The target is a WYL domain-containing protein from Pseudomonadota.

Target sequence: MPTKILLEAIARKNCIEAVYNRSAVKLAPHILYTRHGEIYLDAVTMAREGKPPREVKIGSFKVTGLSEVALAPDGFRTQPVFEPEAERYAGVTLFAIEP

Starting minibinder sequence: MSREERKRAIETLVDALEIVFNFRIYKILGKEDIEEAREEAIKKMKELRDSGKVSEDVKKSLQKIIDELKNGADPDTIFRKIVKEIKKYE

This is the structural model for those sequences.
């Protein structure tokens, strides 16, 4: 379970590197929350297979589906696409990035 | 404070953050043995305090966390305090 690395990344605004659905991803983690008894991470994809995304958007990642999680040295700023008051986070937020 | 000391302080406080996070998750998911989970969090926090890796300032921070857990403080409040503490060492 990569919980400790995710907590550090959110607390310190560091990107993480991981494998999700067999793809290498670099993520900017924004919020951990629960959904149906599972922990999810909403994060902005900064790179997939080493390539930047076509557009900046927030994605949802099941934490148990993240593997090879490592703290990346690069930081990020909270992205405007992140809506901490979105209904999906209401009452189920575990840890959200500071603005 | 040296760069090395600052890194160790942050690493220790991240360990503390994870301990409180796991206890907080246990409560949020409505698990039955809350008092057992609280005692486990306290035990782990004491082990961290006593690990020999920590400065006196970090030991004091960990002791405050232990006291708050024993006194039934809201783990979300404790969690937020640890986040602030980490930022002091950045």
């Amino acid at each position: 379970m990569p919980t400790k690395i995710l907590l550090e990344a959110i607390a310190r605004k560091n990107c993480i590197e991981a494998v999700y659905n067999r793809s290498a991803v670099k993520l900017a983690p924004h919020i951990l929350y629960t959904r149906h008894g599972e922990i999810y991470l909403d994060a902005v994809t900064m790179a997939r297979e080493g390539k930047p995304p076509r557009e900046v958007k927030i994605g949802s990642f099941k934490v148990t589906g993240l593997s090879e999680v490592a703290l990346a040295p690069d930081g990020f700023r909270t992205q405007p696409v992140f809506e901490p008051e979105a209904e999906r986070y209401a009452g189920v937020t575990l840890f959200a990035i500071e603005p | 404070m040296s760069r090395e000391e600052r890194k160790r302080a942050i690493e220790t406080l991240v360990d503390a953050l994870e301990i409180v996070f796991n206890f907080r998750i246990y409560k949020i998911l409505g698990k039955e043995d809350i008092e057992e989970a609280r005692e486990e969090a306290i035990k782990k926090m004491k082990e961290l305090r006593d690990s020999g890796k920590v400065s006196e300032d970090v030991k004091k921070s960990l002791q405050k966390i232990i006291d708050e857990l024993k006194n039934g403080a809201d783990p979300d409040t404790i969690f937020r305090k640890i986040v602030k503490e980490i930022k002091k060492y950045e």

All structures and shifts in binding described here are computed, not measured.

What happens when the binder's glutamate 18 goes to histidine, phenylalanine 21 to tryptophan, isoleucine 25 to valine and valine 83 to tyrosine? Predicted binding is essentially unchanged. The larger rings reach further, Trp21 to the target's Leu32 and Tyr83 to its Ala11 and Glu98, while binder Ile86 loses target Arg12. The wider footprint brings no net benefit, so the starting design remains the current lead.

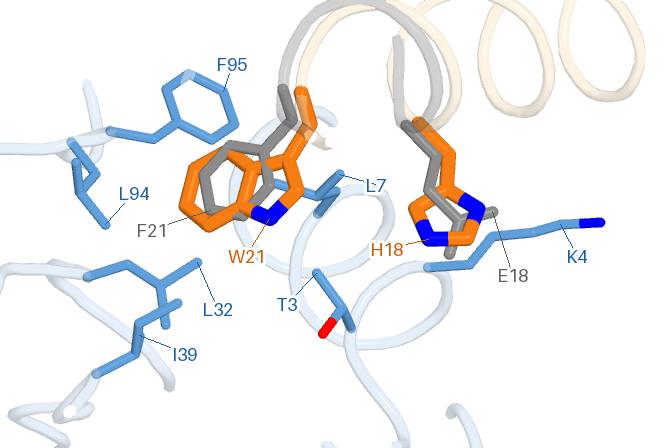
Phenylalanine 21 to tryptophan and glutamate 18 to histidine near target Thr3, Lys4, Leu7 and Leu94, with old side chains gray, new ones orange and target residues blue. In every panel, a dashed line is a polar contact in that particular model; the description keeps to bonds found in a majority of the models.

Does changing the binder's lysine 31 to isoleucine matter? It is predicted to be neutral. This position lies in a loop, where neither the charged side chain nor its hydrophobic replacement makes lasting contact with the target.

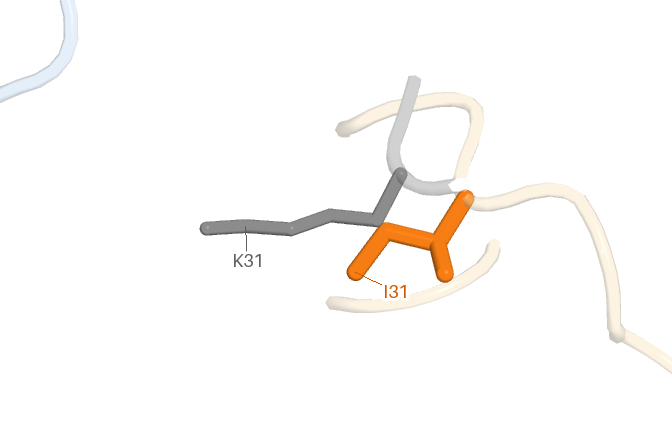
Lysine 31 to isoleucine, with no target residue near enough to draw.

How about valine 14 to threonine, in the binder's first helix? Predicted affinity falls. Both residues rest against the target's Lys4 and Glu8, so no lost partner explains it. Threonine has valine's shape but trades a methyl for a hydroxyl, which may be a poor match for the hydrocarbon stems of those charged side chains.

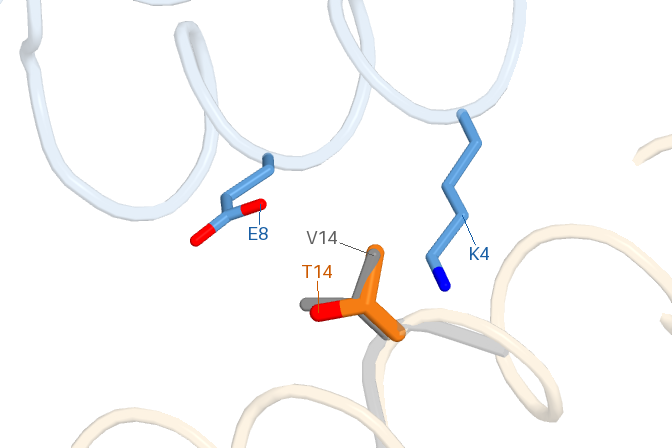
Valine 14 to threonine beside target Lys4 and Glu8.

What does phenylalanine 21 to threonine do, further along that helix? It leaves predicted binding about the same. The ring covers the target's Thr3, Leu7 and Leu94, whereas threonine reaches only Leu7. A new contact between binder Ile28 and target Val92 may partly compensate, but the contacts do not fully explain this tolerance. Phe21 stays.

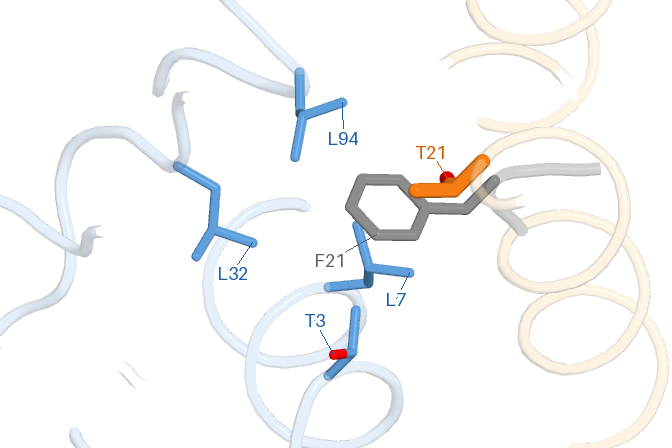
Phenylalanine 21 to threonine among target Thr3, Leu7, Leu32 and Leu94.

And if the binder's glutamate 18 becomes leucine? The change is predicted to be neutral and is not kept. Glutamate lies against the target's Lys4 and Leu7 without forming a salt bridge, so there is probably little to lose with its charge. Leucine holds both neighbors and adds Thr3, to no clear advantage.

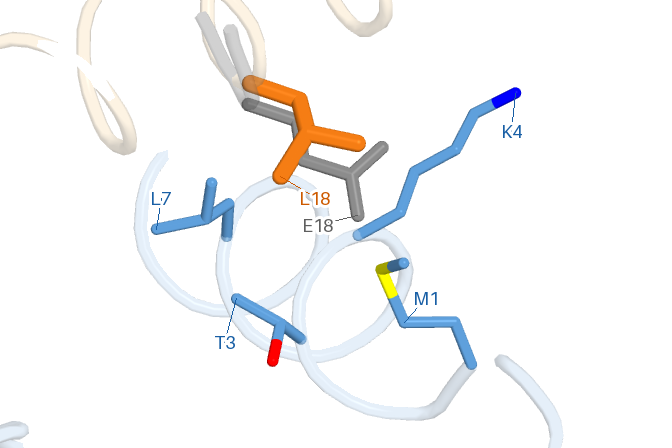
Glutamate 18 to leucine near target Met1, Thr3, Lys4 and Leu7.

How does a mutant fare with glutamate 18 to asparagine, valine 83 to arginine, lysine 87 to tyrosine and glutamate 90 to glutamine? It is a much poorer predicted binder, despite new polar contacts. Asn18 hydrogen-bonds to the target's Thr3 and the backbone of its Lys4, while Arg83 and Tyr87 both engage target Glu98. However, the target's Arg12 loses its salt bridge with binder position 90 and its contact with binder Ile86. New polar bonds must compete with water and may not repay those losses, though no single change can be blamed.

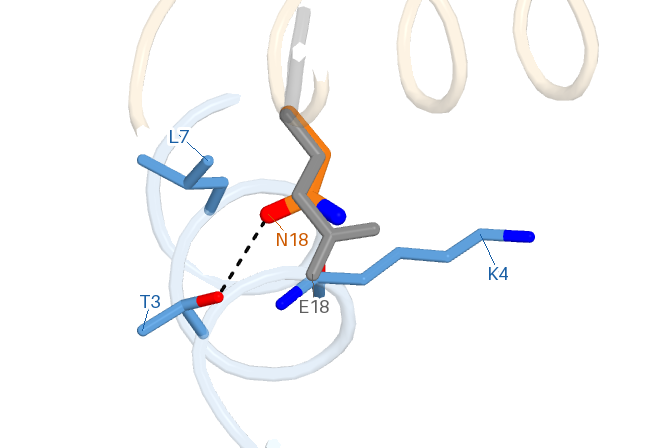
Glutamate 18 to asparagine beside target Thr3, Lys4 and Leu7.

What if the only change is glutamate 90 to tryptophan, at the binder's C-terminus? Predicted binding is reduced. The indole lies against the target's Ala11 and Arg12 but cannot replace glutamate's salt bridge to that arginine, which also loses touch with binder Ile10 and Ile86. Arg12 appears to prefer an acidic partner to a bulky ring.

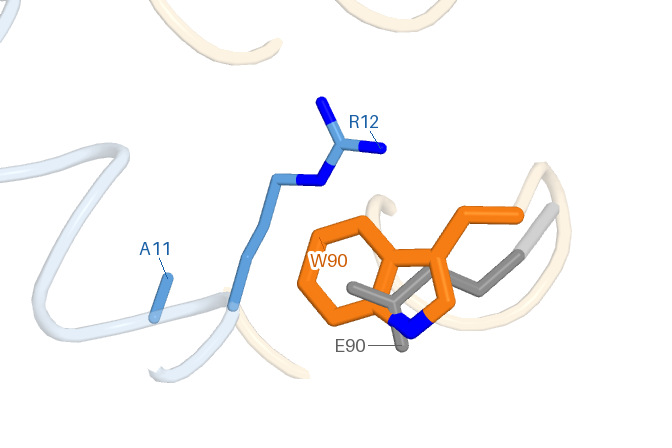
Glutamate 90 to tryptophan next to target Ala11 and Arg12.

What comes of changing the binder's glutamate 18 to alanine? Predicted affinity holds roughly steady. Alanine still meets the target's Lys4 but is too short for Leu7. Together with the leucine result, this suggests that the glutamate side chain contributes little.

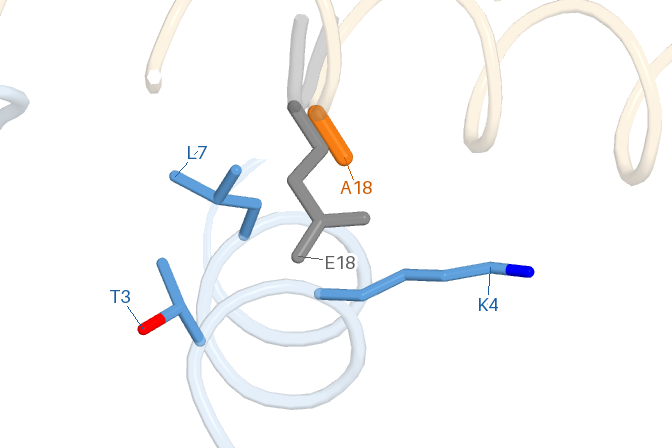
Glutamate 18 to alanine near target Thr3, Lys4 and Leu7.

How does the binder respond to leucine 17 to phenylalanine, also in the first helix? Predicted affinity rises, and this mutant becomes the current lead. Leucine only grazes the target's Leu7 and Ala11, whereas the ring settles against Leu7 and Phe95. Reaching that hydrophobic patch is a plausible source of the gain. Nearby, binder Ile25 picks up target Ile39, and binder Glu18 trades target Leu7 for Thr3.

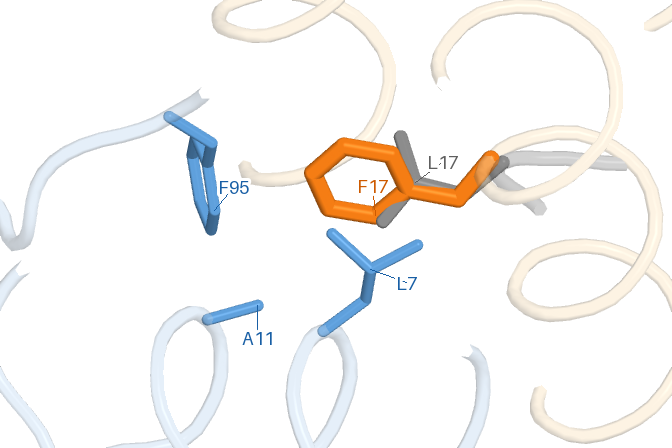
Leucine 17 to phenylalanine with target Leu7, Ala11 and Phe95.

With Phe17 in place, what is the effect of phenylalanine 21 to histidine? It is predicted to be strongly deleterious. Phe21 now spans the target's Thr3, Leu7, Leu32 and Leu94, and the smaller, more polar histidine retains only Leu7. Binder Arg24 also loses its hydrogen bond to the backbone of target Thr93 and its packing against Leu94. Lost hydrophobic cover may contribute, but threonine is tolerated here in the starting design, so the cost seems specific to histidine or to the newer surroundings.

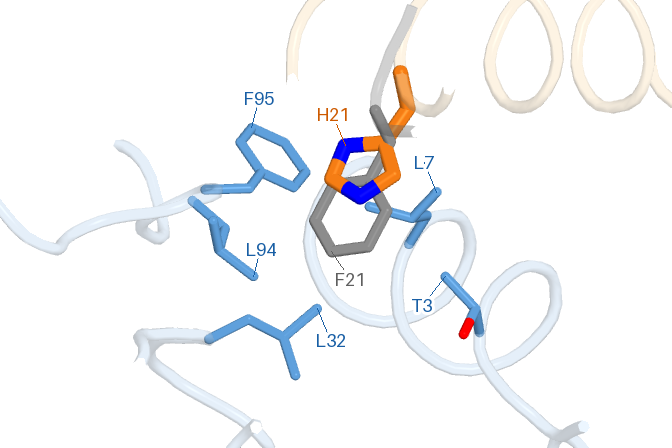
Phenylalanine 21 to histidine among target Thr3, Leu7, Leu32, Leu94 and Phe95.

Does glycine 52 to lysine, in a binder loop, make a difference? Predicted binding is effectively unchanged. Neither residue has a stable partner on the target. Binder Glu18 slips away from target Thr3, apparently at little cost.

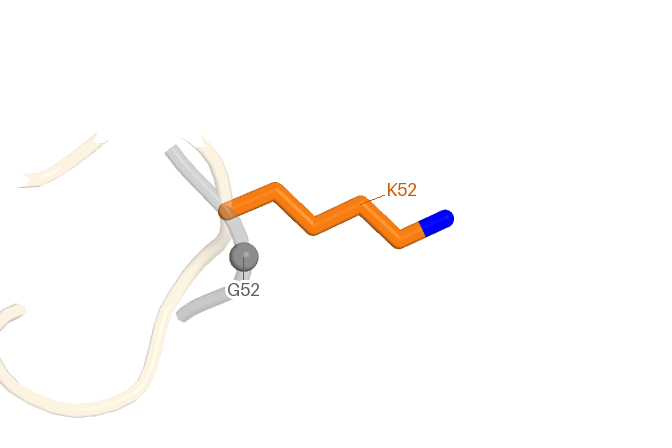
Glycine 52 to lysine, with no target residue within drawing range.

What about combining glutamate 18 to aspartate, isoleucine 28 to glutamine, phenylalanine 79 to asparagine and glutamate 90 to methionine? Predicted affinity falls sharply, and the mutant cannot be placed reliably on the target. In the current lead, Ile28 touches the target's Thr34 and Leu94, Phe79 meets its Phe95, and Glu90 pairs with its Arg12. Making two hydrophobic residues polar while removing that charge probably weakens several parts of the interface at once.

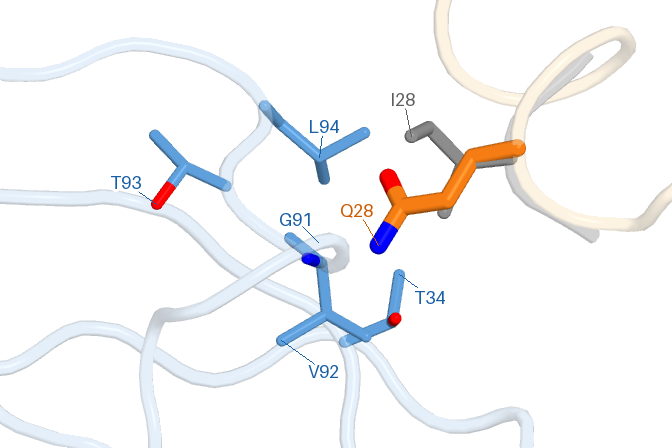
Isoleucine 28 to glutamine, laid onto the current lead's pose, near target Thr34, Val92 and Leu94.

What follows from phenylalanine 17 to methionine, glutamate 18 to leucine, isoleucine 25 to threonine and threonine 77 to aspartate? Predicted binding is improved, and all four changes pass into the current lead. Flexible Met17 keeps the target's Leu7 and Phe95 and adds Ala11, while Leu18 exchanges target Lys4 for Leu7. Thr25 only skims target Ile39 and Leu94, which isoleucine rested against, but binder Phe21 now reaches Ile39. Asp77, in the fourth helix, has no lasting target contact. A closer hydrophobic fit around Leu7 could explain the gain, although no change can take sole credit, and Leu18 alone is neutral in the starting design.

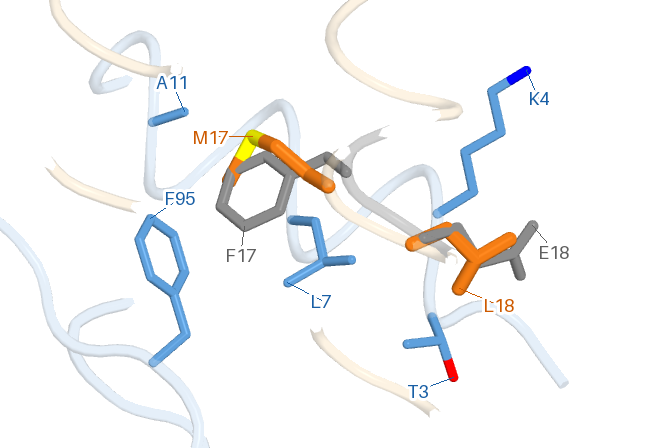
Phenylalanine 17 to methionine and glutamate 18 to leucine with target Thr3, Lys4, Leu7, Ala11 and Phe95.

Where does methionine 17 to isoleucine take the binder? Predicted affinity stays about level, so Met17 is retained. The branched side chain gives up the target's Ala11 but still touches Leu7 and Phe95, and binder Phe21 also gains Phe95. The patch seems to accept more than one hydrophobic shape.

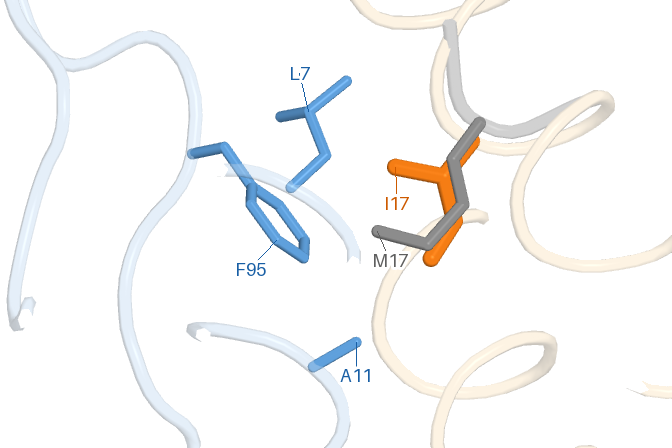
Methionine 17 to isoleucine beside target Leu7, Ala11 and Phe95.

How do valine 14 to alanine, leucine 29 to methionine, phenylalanine 79 to isoleucine and glutamate 90 to alanine work out together? Predicted binding is greatly reduced. Met29 keeps the target's Thr34 and Gly37, and Ile79 keeps its Phe95. But Ala14 no longer reaches target Glu8, Ala90 forfeits the salt bridge to Arg12, and binder Met17 loses Phe95. The earlier single changes make positions 14 and 90 reasonable suspects, though this mutant cannot separate the effects.

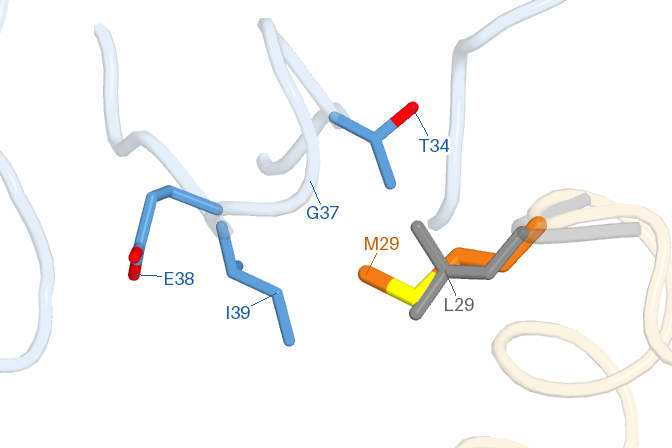
Leucine 29 to methionine near target Thr34, Gly37, Glu38 and Ile39.

What if methionine 17 goes to leucine, arginine 24 to lysine, serine 61 to threonine and isoleucine 65 to threonine? The set is predicted to be neutral, and the current lead stands. Leu17 loses the target's Leu7 and Ala11 but, unlike the starting leucine, contacts Phe95. Lys24 preserves the hydrogen bond to the backbone of target Thr93 and still lies against Leu94, though it no longer bonds to that residue's backbone. Positions 61 and 65, in the third helix, stay out of the interface.

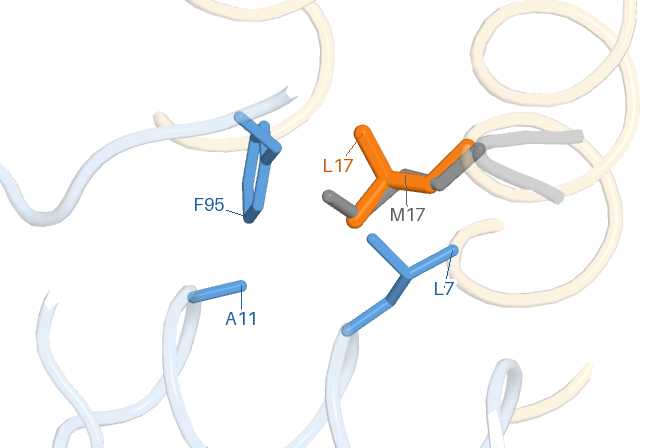
Methionine 17 to leucine with target Leu7, Ala11 and Phe95.

What does arginine 80 to valine do in the binder's fourth helix? It makes a far poorer predicted binder. Direct contacts hardly explain this, since arginine only brushes the target's Glu98 and valine has no steady partner there. Elsewhere, binder Met17, Phe21 and Ile28 lose target Phe95, Ile39 and Thr34, respectively. Valine's weaker preference for helices might shift the fit, or arginine's charge might attract Glu98 from a distance.

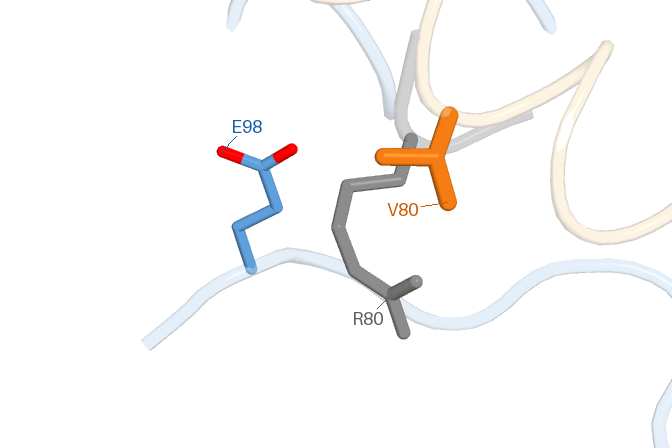
Arginine 80 to valine near target Glu98.

How does the binder take isoleucine 10 to alanine, valine 14 to phenylalanine, aspartate 15 to alanine and phenylalanine 21 to tyrosine? Predicted affinity falls steeply, with no trustworthy bound arrangement to inspect. In the current lead, Ile10 rests on the target's Arg12, Val14 meets its Lys4 and Glu8, and Asp15 forms a salt bridge with Lys4. The alanines likely remove useful contacts, Phe14 may crowd its site, and Tyr21 brings a hydroxyl toward a largely hydrophobic surface. Their individual shares are unknown.

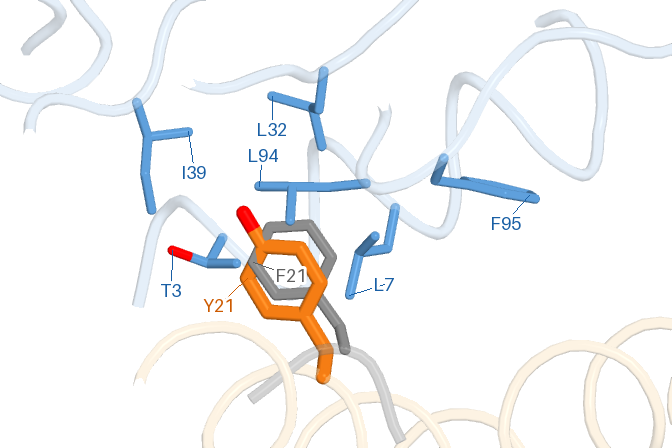
Phenylalanine 21 to tyrosine with target Thr3, Leu7, Leu32, Ile39, Leu94 and Phe95.

The best design overall carries leucine 17 to methionine, glutamate 18 to leucine, isoleucine 25 to threonine and threonine 77 to aspartate. It is a far better predicted binder than the starting design, with a confidently modelled interface.

Its sequence: MSREERKRAIETLVDAMLIVFNFRTYKILGKEDIEEAREEAIKKMKELRDSGKVSEDVKKSLQKIIDELKNGADPDDIFRKIVKEIKKYE

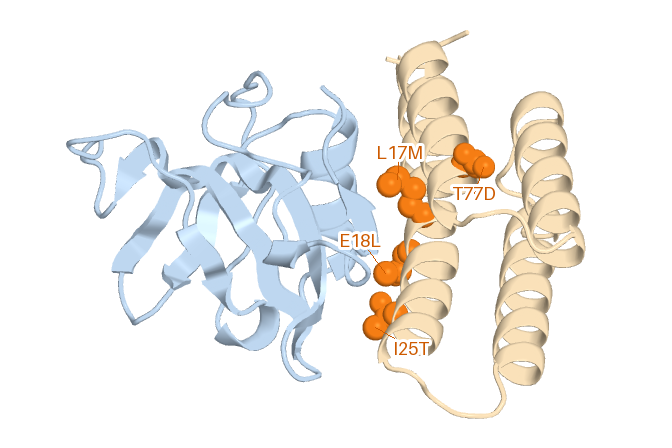
The whole final complex, with the target pale blue, the binder pale orange and side chains that differ from the start as orange spheres.

For this target, the predictions favor a binder that covers the hydrophobic surface around Leu7, Leu94 and Phe95. Binder position 17 does best with a nonpolar side chain that reaches Phe95, as methionine, isoleucine and phenylalanine do, and as leucine can in the right setting. Phenylalanine at 21 gives broad cover, supported by the binder's hydrophobic Ile28, Leu29, Phe79 and Val83, although those four are not tested singly.

Around that center, the favored designs keep a compact, nonpolar valine at 14 and complement the target's charges, with Asp15 facing its Lys4, and Glu90, alongside Ile10 and Ile86, facing its Arg12. A long, basic side chain at 24 supplies hydrogen bonding to the target backbone at Thr93. Binder position 18 is permissive, and the loop changes at 31 and 52 offer nothing.

The predictions argue against threonine at 14, histidine at 21, valine in place of Arg80 and giving up the acid at 90. They also caution against judging a mutant by its new contacts alone, since extra hydrogen bonds can accompany a large fall in predicted affinity.